# Reading the interface of an aldolase minibinder

The target is 4-hydroxy-4-methyl-2-oxoglutarate aldolase from Alteromonadales.

Target sequence: MLDILPDLFDQHAQQLQWLPIQWCDFGGVPTFYGEVQTVRCFEDNSRVKEVLAMPGRGRVLLVDGGGSLNRALLGDLIAQSAQDCGWAGVVILGAVRDVHALKGMSLGIKALGACPIKTQRKGIGELDCVLHIEGVAVNSGDYVYADRHGIAISSTAFHIDSEGAIKEW

Starting minibinder: MTKEEAKRLLMDLRDNGTQAELSAAVERAKVQFGWNDVQAHLMKKAHRRGDKEWLAMLIEKAFE

Predicted complex (target, then binder):
Amino acid sequence: MLDILPDLFDQHAQQLQWLPIQWCDFGGVPTFYGEVQTVRCFEDNSRVKEVLAMPGRGRVLLVDGGGSLNRALLGDLIAQSAQDCGWAGVVILGAVRDVHALKGMSLGIKALGACPIKTQRKGIGELDCVLHIEGVAVNSGDYVYADRHGIAISSTAFHIDSEGAIKEW
Amino acid sequence: MTKEEAKRLLMDLRDNGTQAELSAAVERAKVQFGWNDVQAHLMKKAHRRGDKEWLAMLIEKAFE
């Protein structure tokens, strides 16, 4: 898939917020977008596992894991579940594992890094919270637009066709 | 209430129920069938948004 962010910013900059983070791409899909579902957690992937096992409907899960690289919040089994349930992608302020398997998936995956150590699951984490990322407030129901450059947030839905043409939804 | 009866009730409330009616039924089903908090939360969210298709998918998933 083509890069989408340069044209988005050239045409709709006032409706977009850039996240100035250097992400690592781990998934098999470098360009992806969708409505945001938020989760906040710390070194506990209970909510991540539970949410990604629900119907995704082309949405993107955005996880504020506190930036921890000490435990992975996502591995191959949870990522497979996300793909099977129709999620477009997962974006994690934290770490992932099983990176060889993740690259083979039809799923967008961005994270801060990799860590081979799984979390404990103590049922900790919050859904639909407002995330504050580099001064940008992100709500469930906002939209993520991602490609190899990084991630932009918008409260406006854009449709991007197979030719790369952008339309407000 | 059987699983089949509970599923039919939730699908009827999807179409005809208020938020309060759907939420109460979801909480009762959660207790009876041992659902996690995420399943219950998302069903209530989907109904609040009027997203009947998403709610139907969530109900189907919960009774698999």

Every structure and every change in binding described here is a computed prediction, not a measurement.

## Helix 3 and its surroundings

Q: How would Q39->D, in binder helix 3, change engagement with the target?

A: It greatly weakens predicted engagement relative to the parent, meaning the best design so far, here the starting sequence. Binder Q39 rests against target M54, whereas the mutant cannot be placed on the target with confidence. Aspartate is shorter and charged, probably a poor neighbour for a greasy methionine. Q39 stays.

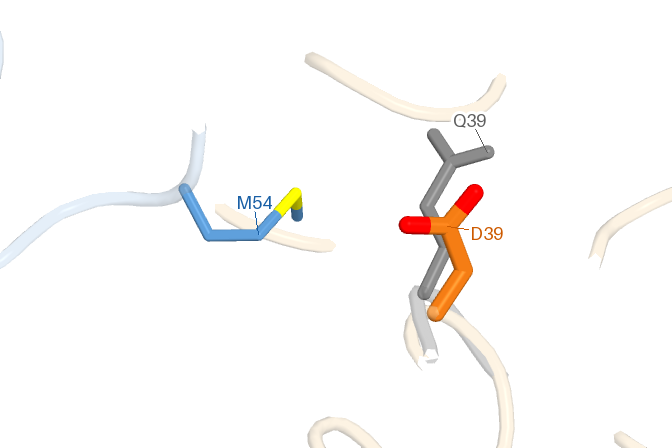
Q39->D beside target M54, with the old side chain in gray, the new one in orange and the target in blue. Each close-up shows one of several predicted models, with close polar atoms joined by dashes; the text follows the consensus of the predictions, so the two can differ.

Q: Briefly, what do K45->L and R49->Y together mean for binding?

A: They severely impair predicted binding and are dropped. On helix 3, K45 hydrogen-bonds to target Q37 and lies against target D128 in a salt bridge, while R49 pairs with target E35. The mutant has no reliable bound arrangement. Losing both positive charges likely outweighs any relief from K45's closeness to target R59, though the two effects cannot be separated.

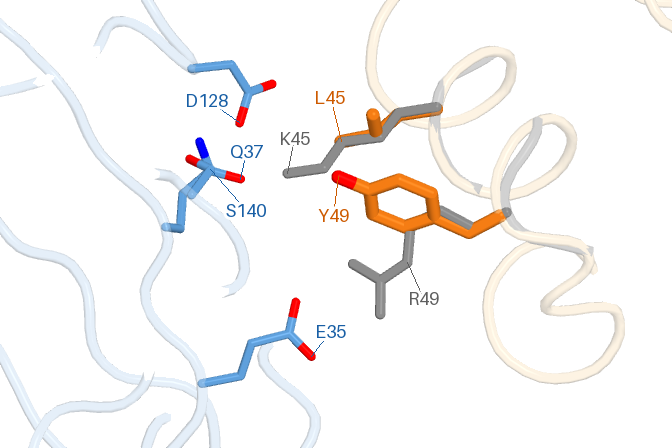
K45->L and R49->Y, overlaid on the parent's pose, with target E35, Q37, D128 and S140.

Q: What does L42->V do to the binder's affinity?

A: It lowers predicted affinity sharply. L42, midway along helix 3, touches target M54, and with valine the binder's placement becomes uncertain. Valine is still hydrophobic, but it has less reach and is less comfortable in a helix, either of which could matter. The parent is kept.

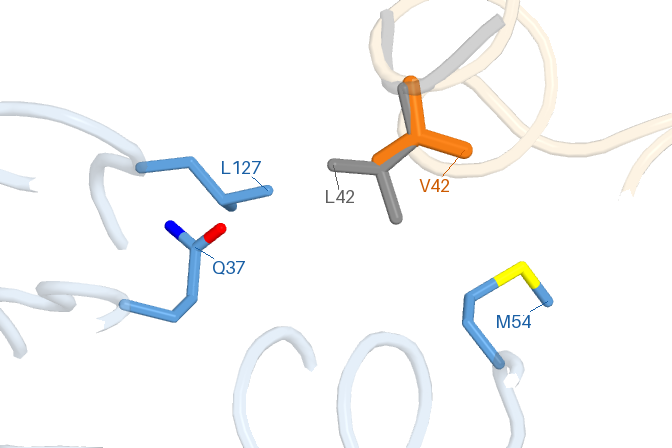
L42->V with target Q37, M54 and L127.

Q: Claim: the mutant carrying A29->L and D37->E binds better than the parent. Agree or disagree?

A: Agree, it is predicted to bind better, and it becomes the parent. Neither position 29 in helix 2 nor position 37 in helix 3 touches the target consistently, before or after. Elsewhere, binder K61 gains a hydrogen bond to the backbone of target A53. Glutamate generally suits helices better than aspartate, so the benefit may be indirect, but the contacts give no clear cause and neither substitution can be credited alone.

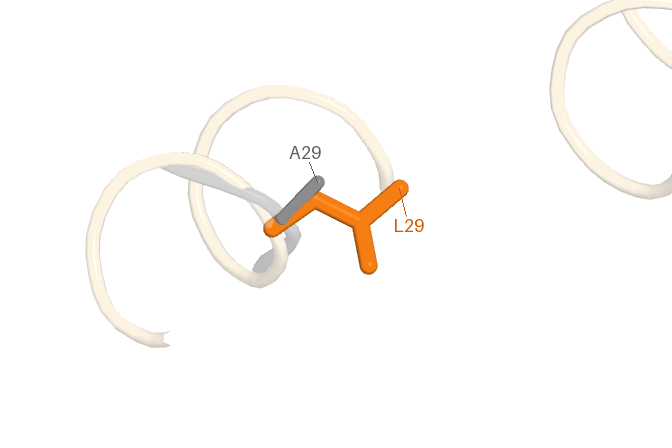
A29->L, with no target residue near enough to be drawn.

Q: Suppose V38->I were introduced into helix 3. What would happen to binding?

A: It would be expected to weaken greatly, so valine remains. V38 nestles against target E50, V51 and L127. Isoleucine keeps E50 and L127 but loses V51, and binder N36 parts from target E50. The extra carbon seems to disturb a snug fit.

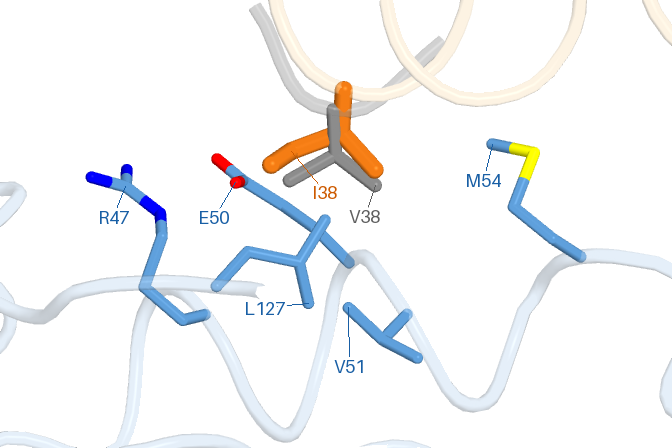
V38->I among target R47, E50, V51, M54 and L127.

## Polar contacts at target D128 and R57

Q: How would H41->R change the binder's engagement?

A: Modelled engagement is far weaker, and the substitution is discarded. H41, in helix 3, leans on target L127 and hydrogen-bonds to target D128. Arginine might look attractive beside an aspartate, yet the mutant finds no dependable position. The compact histidine ring probably combines packing and hydrogen bonding in a way a long side chain cannot.

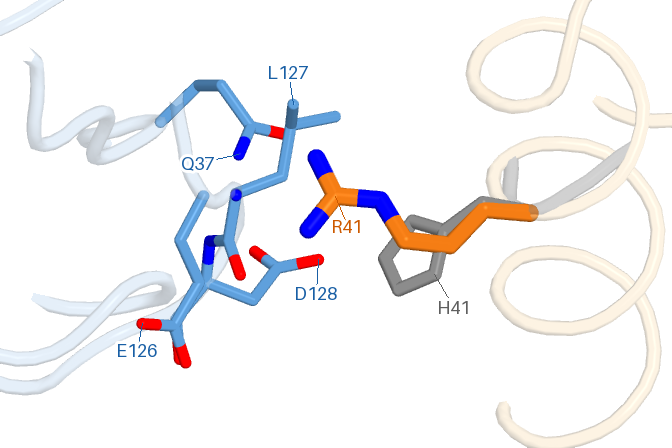
H41->R, overlaid on the parent's pose, with target Q37, E126, L127 and D128.

Q: In short, how does D51->E affect binding?

A: It impairs predicted binding badly. D51, in the loop between binder helices 3 and 4, forms a salt bridge with target R57. Glutamate preserves the charge, but the complex is no longer modelled with confidence. Aspartate's length, or its fit to the loop, may be essential, and it is retained.

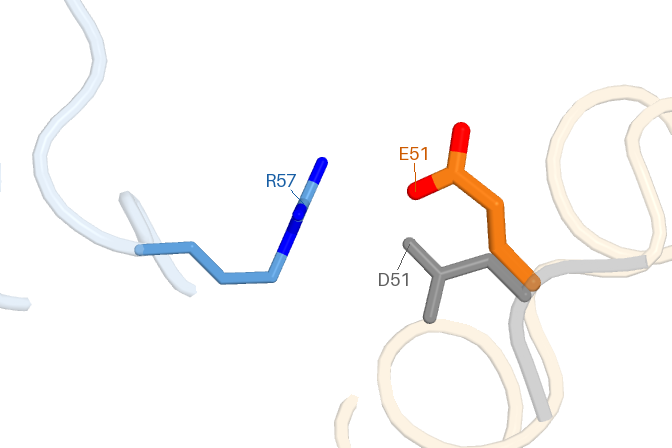
D51->E beside target R57.

Q: What do H41->D and R49->I together do to affinity?

A: They lower computed affinity steeply, and neither is kept. Helix 3 gives up the ring that meets target L127 and D128, along with the charge that pairs with target E35, and no trustworthy binding mode emerges. The new aspartate may also repel target D128, but the damage cannot be assigned to either substitution.

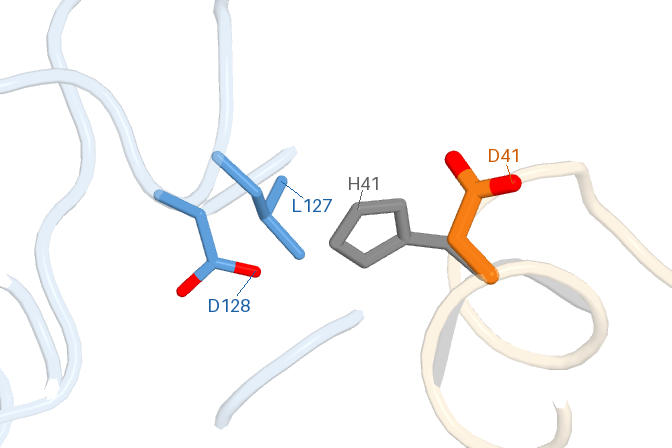
H41->D, overlaid on the parent's pose, with target L127 and D128.

Q: Claim: the D51->W mutant is a better binder than the parent. Agree or disagree?

A: Disagree; it is predicted to bind far worse and is set aside. Tryptophan cannot replace the loop's salt bridge to target R57, and where the mutant would sit is unclear. Taken with the glutamate result, this suggests that the position needs a side chain both short and acidic.

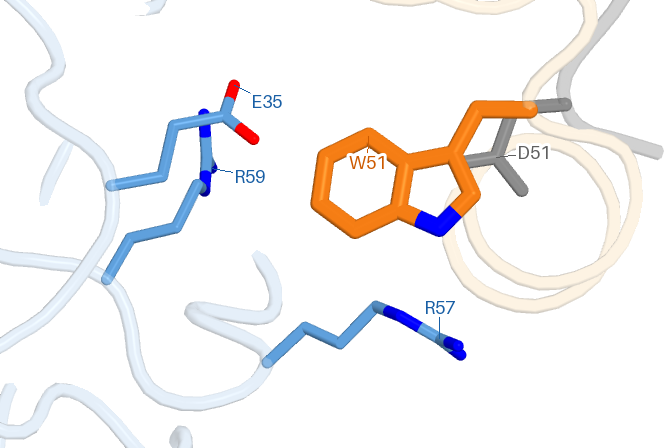
D51->W with target E35, R57 and R59.

Q: Suppose the binder carried H41->K. What would become of its binding?

A: The prediction is a large loss, so histidine stays. Lysine holds no lasting contact with the target, giving up both L127 and D128, and binder K61 loses its hydrogen bond to target A53. As with arginine, a flexible positive charge appears unable to stand in for the ring.

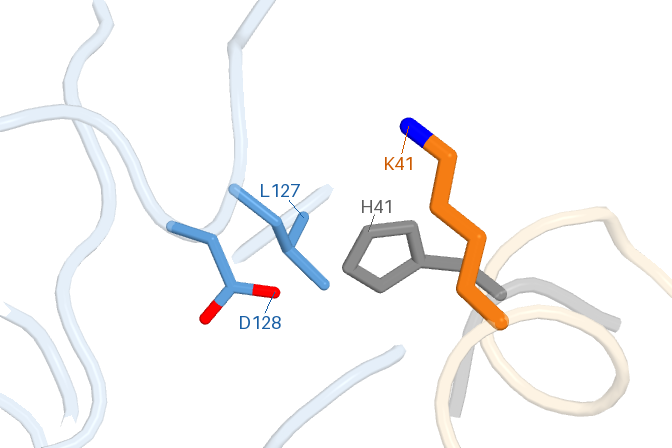
H41->K beside target L127 and D128.

## The patch around target M54 and its charged rim

Q: How would L58->M, in helix 4, alter engagement with the target?

A: It weakens predicted engagement a great deal and is not adopted. Methionine touches target M54 and P55 just as leucine does, although the hydrogen bond from binder K61 to target A53 disappears. Leucine may seat helix 4 more firmly, but the contacts only partly explain so large a drop.

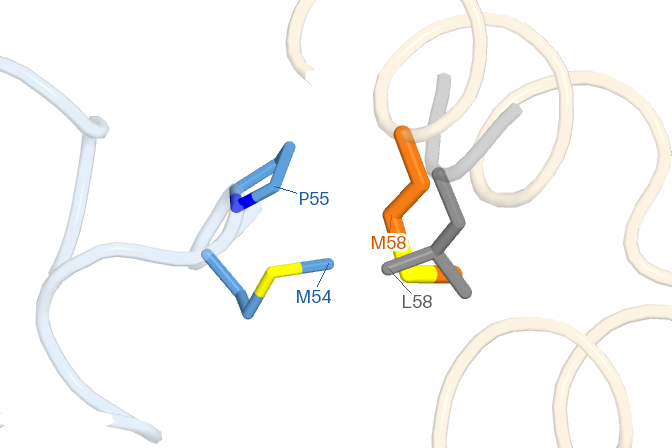
L58->M with target M54 and P55.

Q: Briefly, what does Q39->L mean for binding?

A: It improves predicted binding, and this mutant becomes the parent. Leucine keeps the contact between helix 3 and target M54. Binder V38 now reaches M54 too, while binder K61 slips off target P55. Given aspartate's poor showing at position 39, the likely lesson is that the methionine prefers a nonpolar partner.

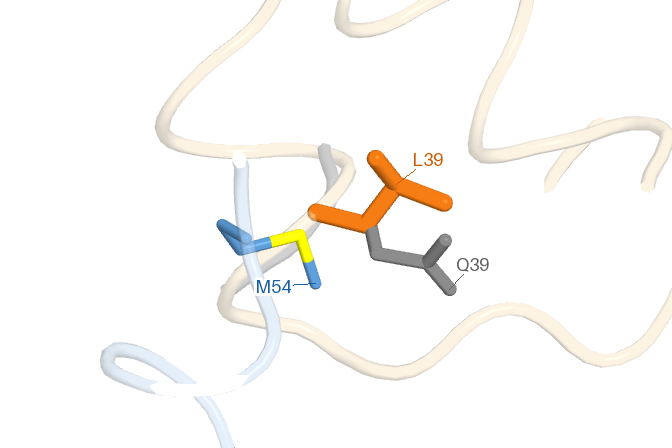
Q39->L beside target M54.

Q: What does E53->H do to the binder's affinity?

A: It cuts modelled affinity heavily, so glutamate is kept. E53, in helix 4, joins binder D51 in forming salt bridges to target R57. Histidine, which is mostly neutral, makes no persistent contact with the target. The missing charge pair is the probable cost.

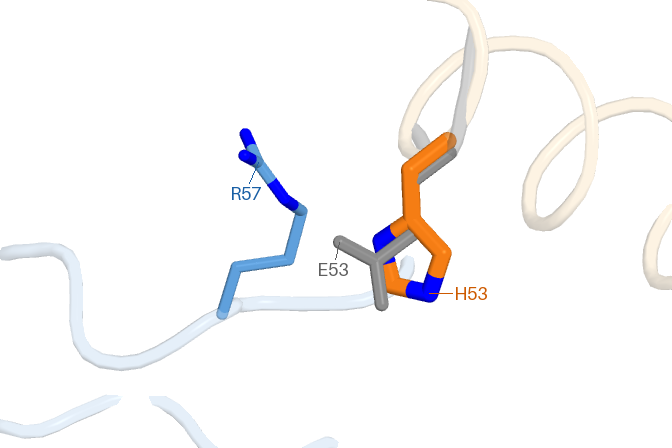
E53->H beside target R57.

Q: Claim: K45->N gives a better binder than the parent. Agree or disagree?

A: Disagree; computed binding is far worse, and lysine remains. Asparagine hydrogen-bonds to target D128 but forfeits the salt bridge and the bond to target Q37. Binder N36 also loses target E50, and binder V38 loses target V51 and M54. New contacts from binder W54 to target P55 and binder K61 to target M54 do not compensate. Lysine's reach and charge seem to help anchor helix 3.

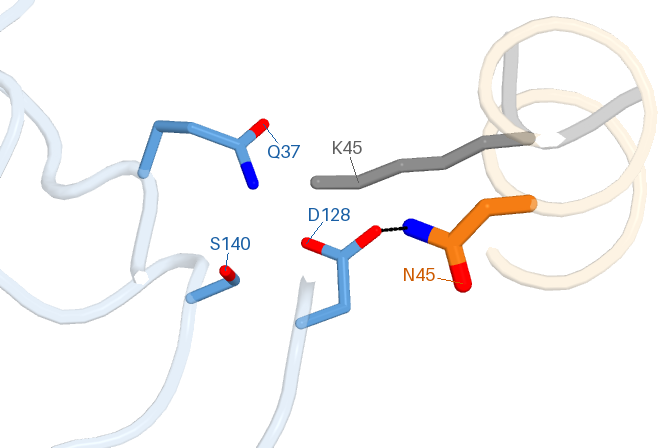
K45->N with target Q37, D128 and S140.

Q: Suppose L42->F were introduced. What would happen to binding?

A: It would be expected to improve, and the substitution is carried forward. Where leucine touches only target M54, phenylalanine reaches Q37, V51, M54 and L127. The ring apparently fills room beside helix 3 that leucine leaves empty. That reading fits the whole series, in which predictions improve with size from valine to leucine to phenylalanine.

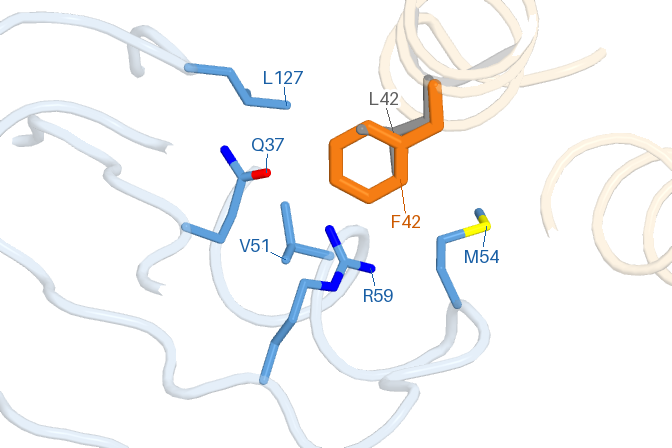
L42->F among target Q37, V51, M54, R59 and L127.

## Along the flanks of helices 3 and 4

Q: How would N36->R change engagement with the target?

A: Predicted engagement falls a long way, and asparagine stays. N36, in the loop before helix 3, lies against target E50. Arginine does the same, without forming the salt bridge that the opposite charges might suggest. The contacts do not explain the loss, though asparagine often caps the start of a helix and may do so here.

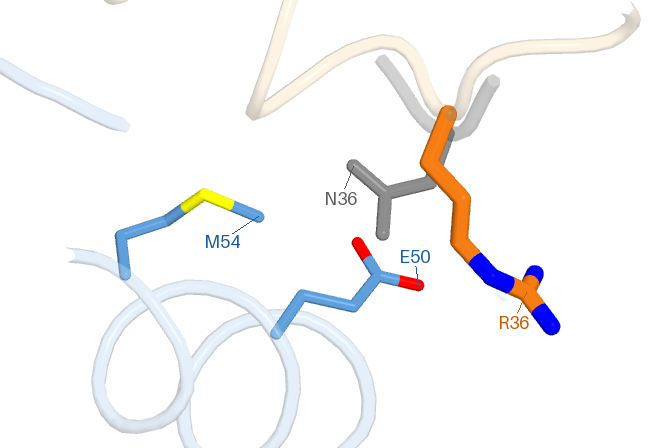
N36->R with target E50 and M54.

Q: How does E53->Y affect binding?

A: It impairs predicted binding, and the parent stands. Helix 4 loses its salt bridge to target R57, and tyrosine finds no stable contact in exchange. Binder R49 also ends up near R57, positive against positive. Like the histidine mutant, this points to a need for negative charge at position 53.

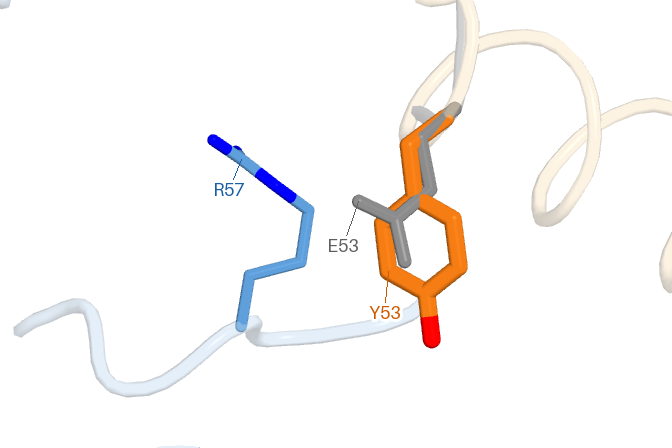
E53->Y beside target R57.

Q: What do K45->Y and M57->L together do to affinity?

A: They lower predicted affinity drastically, and both are dropped. In helix 3, tyrosine only grazes target D128, S140 and G141, losing lysine's salt bridge to D128 and hydrogen bond to target Q37. In helix 4, leucine preserves methionine's contacts with target P55 and R57. Binder H41 gains packing against target D128, while binder L58 loses target P55. The asparagine mutant makes position 45 the likelier culprit, but M57->L is not tested alone.

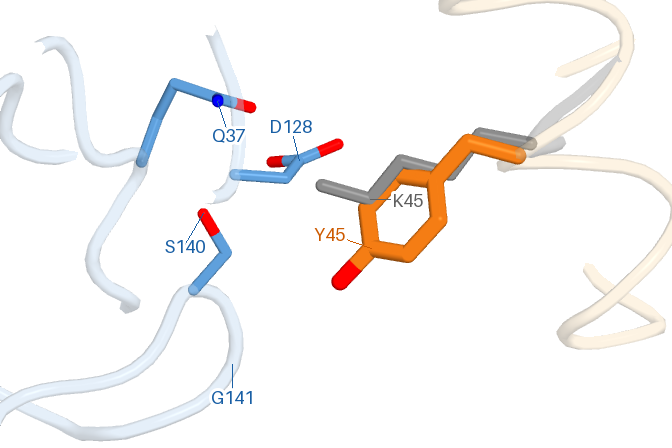
K45->Y with target Q37, D128, S140 and G141.

Q: Claim: the K61->Q mutant outperforms the parent. Agree or disagree?

A: Disagree; predicted binding is about equal, so the parent is kept. From helix 4, glutamine makes the same hydrogen bond as lysine to the backbone of target A53 and adds a contact with target M54. The bond appears to matter more here than the charge.

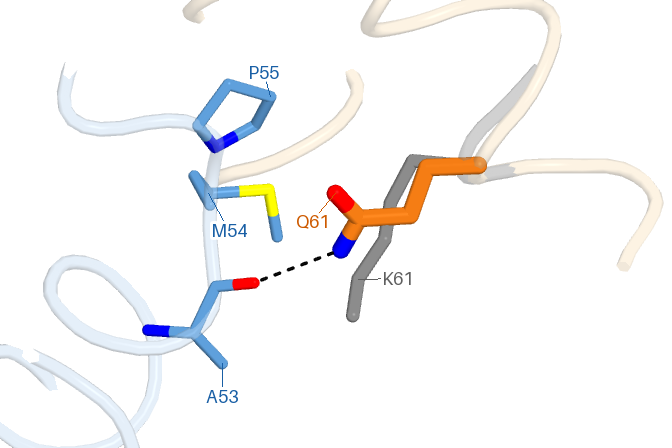
K61->Q with target A53, M54 and P55.

## The whole interface

The best design carries A29->L, D37->E, Q39->L and L42->F. It is predicted to bind far better than the starting design, and its interface is modelled with confidence.

Final sequence: MTKEEAKRLLMDLRDNGTQAELSAAVERLKVQFGWNEVLAHFMKKAHRRGDKEWLAMLIEKAFE

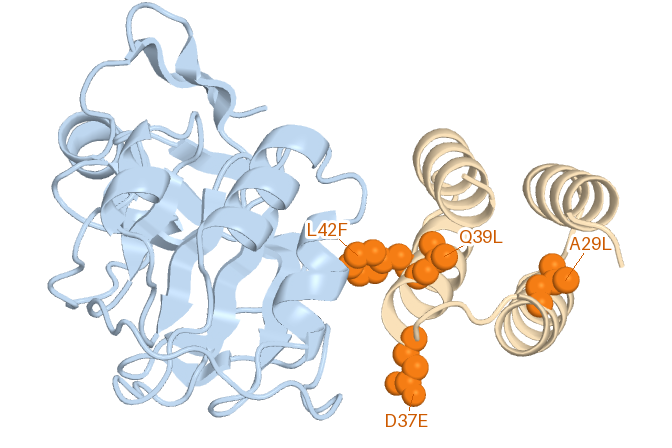
The final complex, with the target in pale blue, the binder in pale orange and the side chains that differ from the start as orange spheres.

The predictions favor a hydrophobic centre on helix 3, laid over target V51, M54 and L127: valine at binder position 38, leucine at 39 and phenylalanine at 42. Size needs judging site by site, since added bulk helps at 42 and hurts at 38. On helix 4, W54, M57 and L58 together cover target P55, R57 and R59, while either lysine or glutamine at 61 supplies a hydrogen bond to the target backbone. Binder L29 and E37 are supported only as a pair.

Around that centre, the predictions favor closely matched polar partners: binder H41 for target L127 and D128, binder K45 for target Q37 and D128, and the binder's acidic D51 and E53 for target R57. Binder N36 is worth keeping, and binder R49 pairs with target E35, though it is never changed alone.

They disfavor aspartate at binder position 39, a smaller side chain at 42, and removal of the charges at 45, 51 and 53. They also caution against adding a positive charge merely because a target acid is nearby, as at 36 and 41, and against assuming that mild substitutions such as V38->I, D51->E or L58->M are harmless.